Engineer: The target is a universal stress protein from Solirubrobacter.

Target sequence: MNAIVIGTDGSPGAEAAIQKVLELVRGTGATVHLVCAYPGRSALERIGMTGKSDPVDLRGVAHDVVSRDEHRFDDAGLKVEKHVRAGDPAHTILDVADEQHADLIVVGAGGTPGHRRLMLGGVAGKLAHNAQTSLLIVHPS

Starting nanobody, numbered sequentially along the chain: DVQLVESGGGLVQPGGSLRLSCAASESIFSGNIMAWYRQGPGEQRELVAVILTEAILSYADSVKGRFTISRDNAKNMVYLLMSNLRPEDTAVYYCNRLLAQPWGQGTQVTVSS

A model of the two together, with the target as the first chain:
Amino acid sequence: MNAIVIGTDGSPGAEAAIQKVLELVRGTGATVHLVCAYPGRSALERIGMTGKSDPVDLRGVAHDVVSRDEHRFDDAGLKVEKHVRAGDPAHTILDVADEQHADLIVVGAGGTPGHRRLMLGGVAGKLAHNAQTSLLIVHPS
Amino acid sequence: DVQLVESGGGLVQPGGSLRLSCAASESIFSGNIMAWYRQGPGEQRELVAVILTEAILSYADSVKGRFTISRDNAKNMVYLLMSNLRPEDTAVYYCNRLLAQPWGQGTQVTVSS
């Protein structure tokens, strides 16, 4: 296993995904691609924001998310590459997986902790329907 | 039951301070990027500040140096400390997980002499 893509948004689901990768591939020398998408203009418009006035640096926040997790992989003997892009999270993850020839995509299940599994999150659901790369969906324990 | 409750708004003179509070359910709050938004009279809603941790946060340029976002993970609370308030800060302030809907009722901040 040479390349693994992890979708992360800083949530508990993303933390579970990271922990699972650390457990499964520690010491293998695999390259981990941390992917965090941030809202593009269309996502902000859908919640009633024009995005034209005084923008908050959401790209910077996404970069800080992936940078926070980077150090964990050094201790595990894994190389890390960071990917921060505007757009839909699922499409962003798929694009990085294609570009990097990923062997595995790993994401959290999404949804609220303690709820029934009926609520597979939007990102995980989109990936399950669209990914041509092996997909691991991790539930927080 | 999984809603947000904003509070702490009021009438304040220019240069004054207010601290807004947002109580959220654990499912909305825990591990998620939380945001404050505002909507002024006749204005569209705009993002004011976002926070994941005290080290991972950002502000709109118009409020940098005057507003401080913080969170208390033990209480599932998000705060917005507003200092040196100006008339243009007059708005209904809303809290939510970033990009989430629906919106709460918000809390009105009015800056007026």
């Amino acid at each position: 296993m040479n390349a693994i893509v992890i979708g992360t948004d800083g949530s508990p689901g993303a933390e579970a995904a990271i922990q699972k990768v650390l457990e499964l591939v520690r010491g293998t020398g695999a390259t981990v691609h941390l992917v965090c998408a941030y809202p593009g203009r269309s996502a902000l418009e859908r919640i009633g924001m024009t995005g034209k006035s005084d923008p908050v640096d959401l790209r910077g926040v996404a970069h800080d998310v992936v940078s926070r997790d980077e150090h964990r992989f050094d201790d595990a003997g894994l190389k890390v590459e960071k990917h921060v892009r505007a757009g839909d999270p699922a499409h962003t993850i798929l694009d990085v997986a294609d570009e990097q020839h990923a062997d595995l995509i790993v994401v959290g299940a999404g949804g609220t902790p303690g709820h029934r599994r009926l609520m597979l999150g939007g990102v995980a659901g989109k990936l399950a329907h669209n990914a041509q790369t092996s997909l691991l969906i991790v539930h927080p324990s | 039951d999984v809603q947000l409750v904003e509070s702490g708004g009021g009438l304040v003179q220019p240069g004054g301070s207010l601290r807004l509070s947002c109580a959220a359910s654990e499912s909305i709050f825990s591990g998620n990027i939380m945001a404050w938004y505002r909507q002024g009279p006749g204005e569209q809603r705009e993002l004011v500040a976002v926070i994941l941790t005290e080290a991972i946060l950002s502000y709109a340029d118009s409020v940098k140096g005057r507003f401080t976002i913080s969170r208390d993970n033990a209480k599932n609370m998000v705060y917005l400390l507003m200092s040196n308030l100006r008339p243009e800060d007059t708005a209904v302030y809303y809290c939510n997980r970033l990009l989430a809907q629906p919106w709460g009722q918000g809390t009105q901040v009015t800056v007026s002499s």

Analyst: All structures and effects on binding here are computed, not measured.

Engineer: The first trial is I56Y, in CDR2. The isoleucine rests against target helix residues D64, V65 and R68. What happens?

Analyst: Predicted affinity decreases sharply. The tyrosine cannot be placed reliably, so crowding against the helix is only a guess.

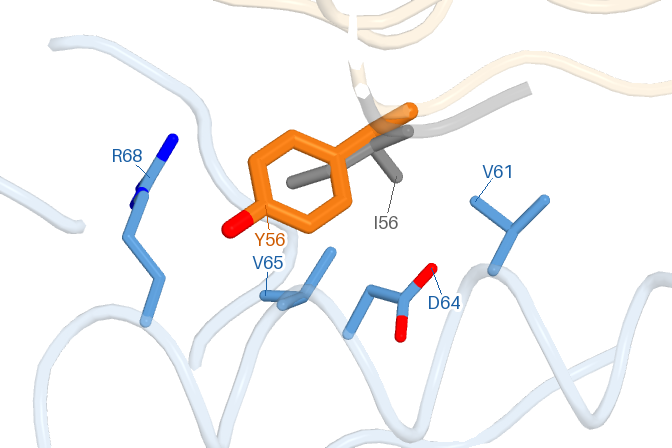
I56Y near target V61, D64, V65 and R68, with the old side chain gray, the new one orange and the target blue. In every panel, a dashed line is a polar contact in that particular model; the text follows the consensus of the predictions, so the two can differ.

Engineer: And L57I, where the leucine grazes target V61?

Analyst: It scores below the baseline. Isoleucine holds no stable contact, and binder A60 and W103 lose target D54 and I47, respectively. Branching nearer the backbone may shift CDR2.

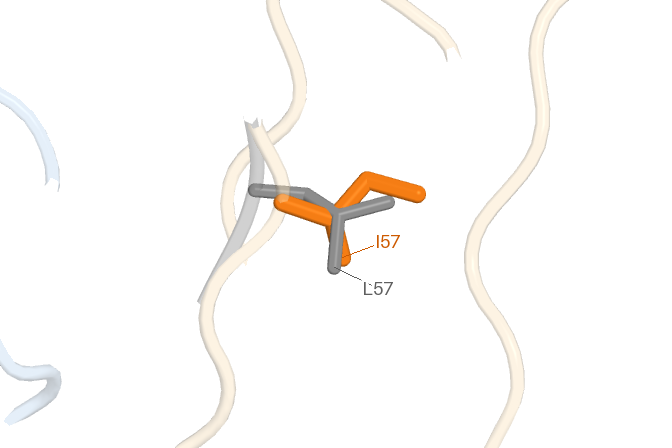
L57I, with no target residue near enough to draw.

Engineer: What about I33Q+S58H? In CDR1, I33 brushes target D9 and V61; in CDR2, S58 skims target V56, D57 and V61.

Analyst: Predicted affinity decreases. Q33 stays peripheral, while H58 hydrogen-bonds to target D64 and the backbone of G60 and V61. Packing losses at binder Y37, V50 and A60 may outweigh those bonds.

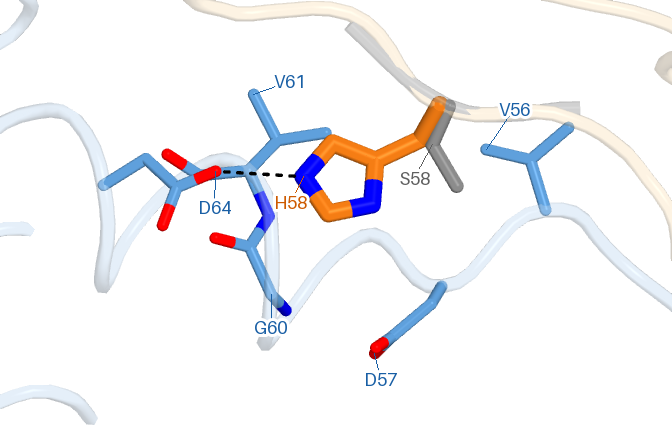
S58H beside target G60, V61 and D64.

Engineer: L52V+S58A changes that serine along with CDR2's L52, which lightly meets target G10, V65 and R68. How does it fare?

Analyst: It scores about level, so the baseline stays. V52 settles against target G10 and V65, and binder L98 gains target P39, but binder W103 loses target I47. These changes may cancel.

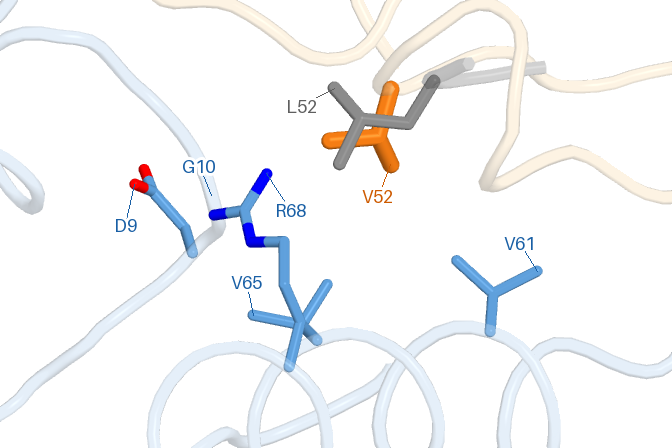
L52V among target G10, V65 and R68.

Engineer: And L52F, at the same loosely fitting leucine?

Analyst: That scores below the baseline. The ring also reaches target G10 and V65, but binder D61 and S62 lose their hydrogen bonds to target D54. Its bulk may displace the framework.

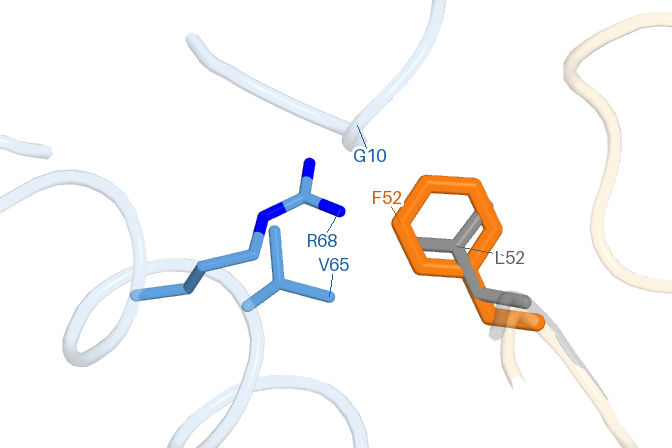
L52F facing target G10, V65 and R68.

Engineer: How about L52V+S58N, again replacing the lightly touching leucine and serine?

Analyst: Predicted affinity increases, making this the baseline. V52 fits against target G10 and V65, and binder L98 gains target P39, though some packing on target I47 and M49 goes. Comparison with L52V+S58A points to asparagine, but its faint contacts here do not explain why.

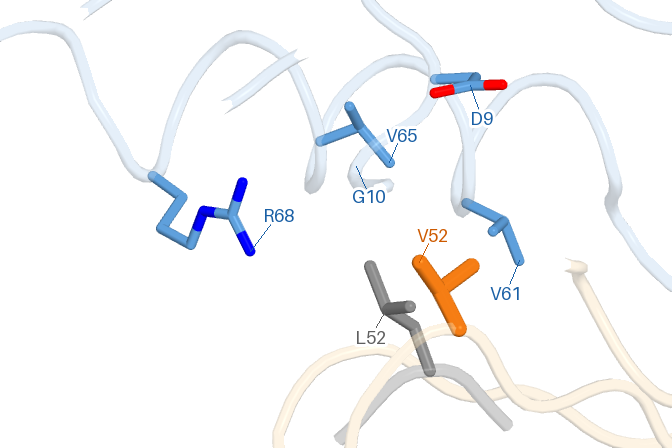
L52V, from L52V+S58N, near target G10, V65 and R68.

Engineer: In CDR1, S30 has no lasting target contact. What does S30Y do?

Analyst: It scores above the baseline and is kept. Tyrosine lies against target loop residues P12, T112 and P113. Aromatic rings pack well with prolines, which probably rewards the longer reach.

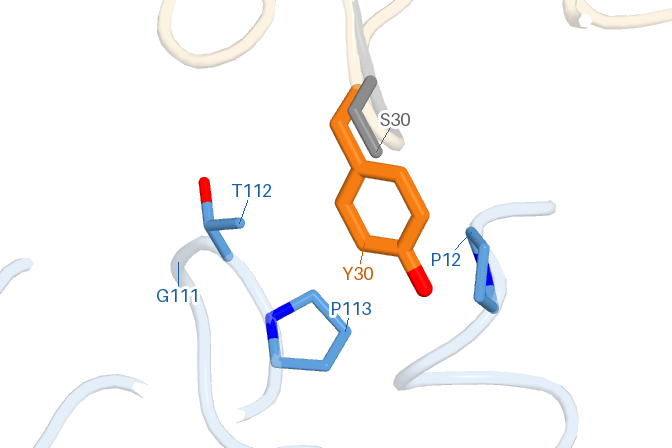
S30Y beside target P12, T112 and P113.

Engineer: And Y59F, whose CDR2 tyrosine just reaches target V56?

Analyst: Predicted affinity is essentially unchanged, and Y59 stays. Phenylalanine makes the same glancing contact, suggesting the hydroxyl matters little, although binder Q44 loses its hydrogen bond to target T50.

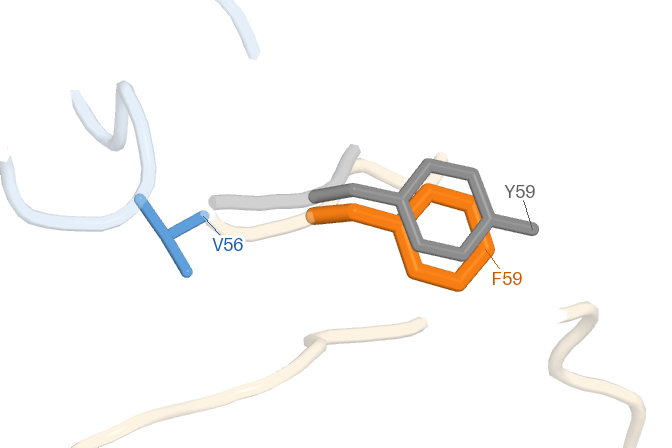
Y59F next to target V56.

Engineer: Next is A55E+L57F+Q101L. Binder A55 has no regular partner, L57 grazes target V61, and CDR3's Q101 brushes target R46 and I47.

Analyst: Predicted affinity increases, and all three carry forward. L101 and binder W103 now press against target I47, while binder L99 leaves it. E55 skims target R68, and F57 still only grazes target V61. Hydrophobic packing or charge attraction could contribute, but no substitution is isolated.

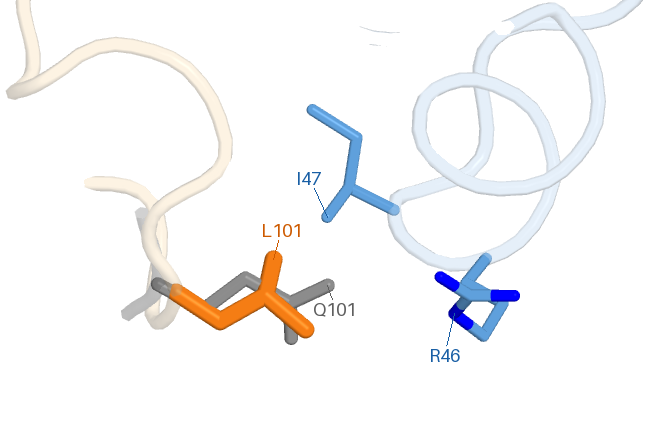
Q101L beside target R46 and I47.

Engineer: What of Y30W+G31H+N58H? Y30 covers target P12, T112 and P113, G31 brushes target S11 and P12, and N58 now rests on target V61.

Analyst: It scores far below the baseline. W30 adds target P140, H31 grazes target T112, and H58 hydrogen-bonds to target D64. However, binder T53 and D61 lose hydrogen bonds to target R68 and D54. Together, the larger side chains may unseat the binder.

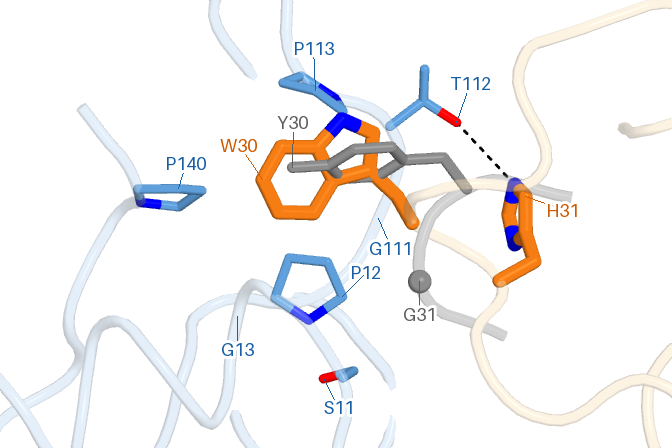
Y30W+G31H near target S11, P12, T112, P113 and P140.

Engineer: And I33G+V52L+N58H? I33 skims target D9, V52 sits against target G10 and V65, and N58 against target V61.

Analyst: Predicted affinity decreases steeply. G33 has no stable contact, L52 shifts to target V61, and H58 again bonds to target D64. Glycine may loosen CDR1. Histidine 58 recurs in losing designs, though never alone.

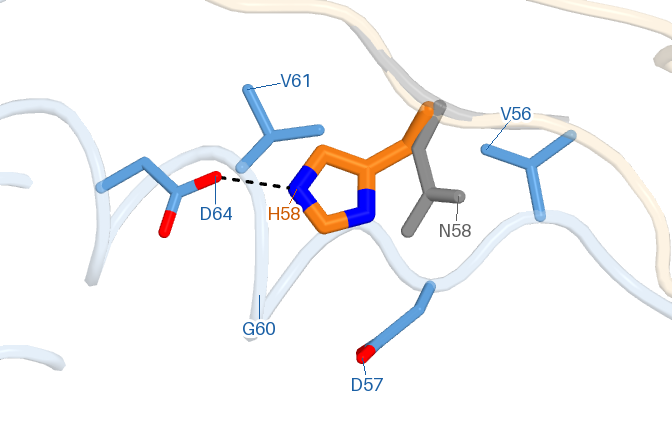
N58H beside target G60, V61 and D64.

Engineer: Consider Y30N+T53S+N58S. Y30 lies on the target's prolines, CDR2's T53 hydrogen-bonds to target R68, and N58 meets target V61.

Analyst: The combination scores below the baseline. S53 keeps the bond, but N30 disengages and S58 touches only lightly. Lost packing is the likely cost.

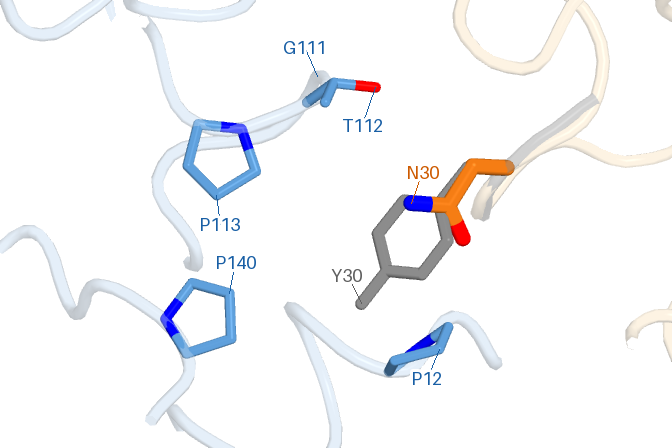
Y30N near target P12, T112 and P113.

Engineer: What about Y30N+V52L+N58S, which spares T53 and instead changes the valine against target G10 and V65?

Analyst: Predicted affinity decreases here too. N30 and S58 give up packing as before, L52 keeps only target G10, and binder T53 loses its bond to target R68. Both CDR1 and CDR2 seem less well seated.

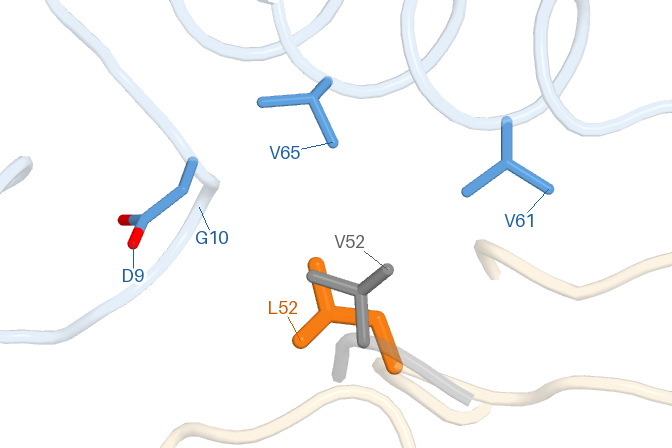
V52L among target G10, V61 and V65.

Engineer: How does S27G+L98P fare? CDR1's S27 grazes target T112, and CDR3's L98 leans on target P39.

Analyst: It scores far below the baseline. Neither new residue holds a contact, and binder E26 and Y30 lose target T112 and P113, respectively. Proline restricts the backbone while glycine frees it, so either loop could be distorted.

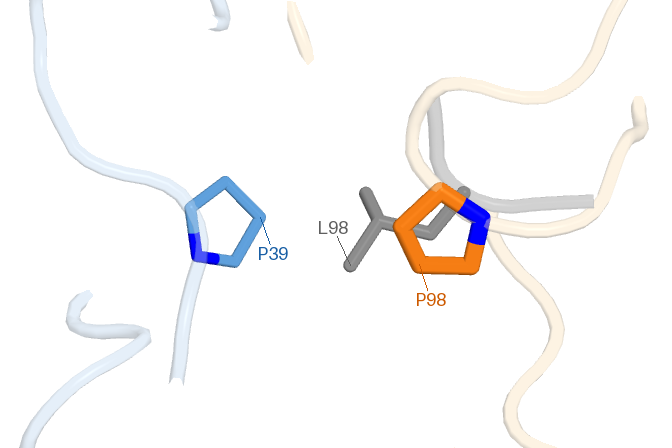
L98P next to target P39.

Engineer: And V52L+T53S, changing the valine on target G10 and V65 and the threonine bonded to target R68?

Analyst: Predicted affinity decreases. L52 misses target V65, S53 merely brushes target R68, and binder D61 and S62 lose backbone hydrogen bonds to target D54. The compact, branched pair may position CDR2 better.

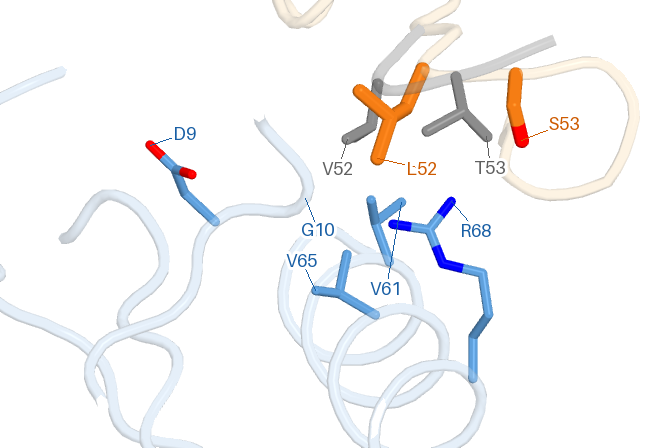
V52L+T53S near target G10, V65 and R68.

Engineer: What does L101R do, given that the leucine lies against target I47?

Analyst: It scores about even, and L101 stays. Arginine also meets target I47, plausibly through its hydrocarbon stem, although binder W103 loses that contact. Leucine itself seems dispensable.

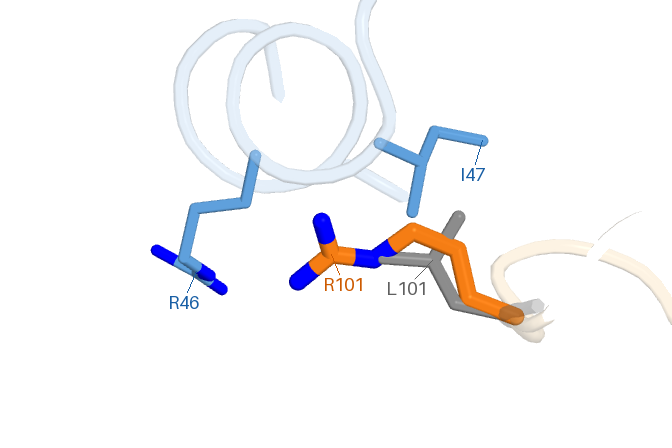
L101R beside target R46 and I47.

Engineer: And Y30N+N58S, replacing the ring on the target's prolines and the asparagine on target V61?

Analyst: The pair scores below the baseline. N30 only grazes target P113, S58 touches lightly, and binder E26 loses target T112. Reduced packing apparently carries a cost even with binder V52 and T53 intact.

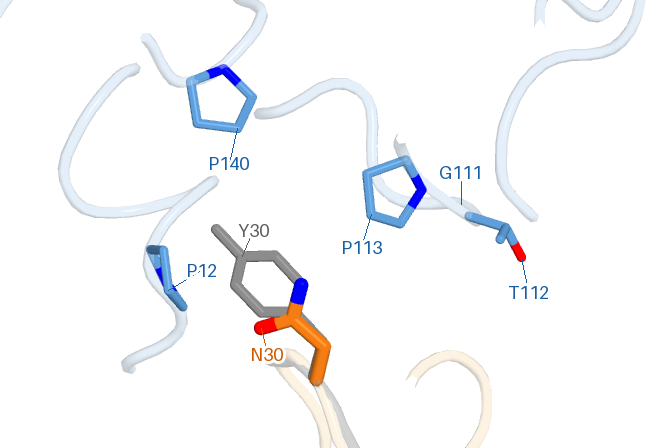
Y30N, from Y30N+N58S, near target P12, T112 and P113.

Engineer: Which design is best overall?

Analyst: S30Y+L52V+A55E+L57F+S58N+Q101L scores far above the start, with a confidently predicted interface.

Its sequence: DVQLVESGGGLVQPGGSLRLSCAASESIFYGNIMAWYRQGPGEQRELVAVIVTEEIFNYADSVKGRFTISRDNAKNMVYLLMSNLRPEDTAVYYCNRLLALPWGQGTQVTVSS

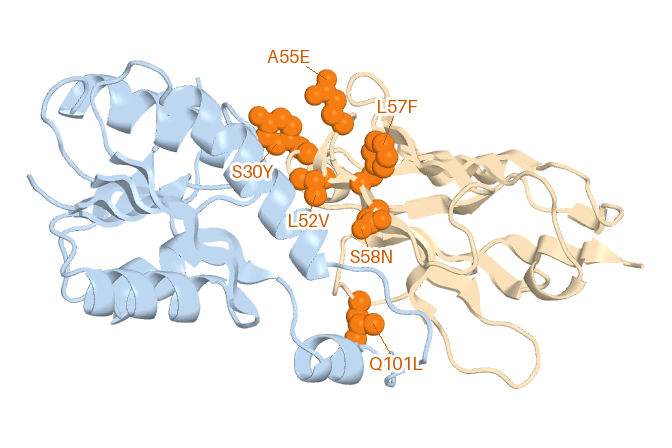
The whole final complex, with the target pale blue, the binder pale orange and side chains that differ from the start as orange spheres.

Engineer: What does this target want from a binder?

Analyst: The predictions favor tyrosine at binder position 30, against target P12, T112 and P113, the clearest gain from a single substitution. Along the target helix, they favor compact V52 on V65, T53 hydrogen-bonding to R68, I56 across D64, V65 and R68, and N58 on V61, though much of that evidence comes from combined substitutions.

In CDR3, binder L98 and L99 provide hydrophobic cover for target P39, while position 101 accepts leucine or arginine against target I47. The framework takes part too: binder Y37, L47 and W103 cover target I47, M49, V56 and L58, and binder D61 and S62 hydrogen-bond to target D54.

The predictions disfavor tyrosine at binder position 56, phenylalanine at 52 and isoleucine at 57, along with combinations containing histidine at 58, glycine at 27 or 33, or proline at 98. They favor adding contacts while preserving the existing packing and hydrogen bonds.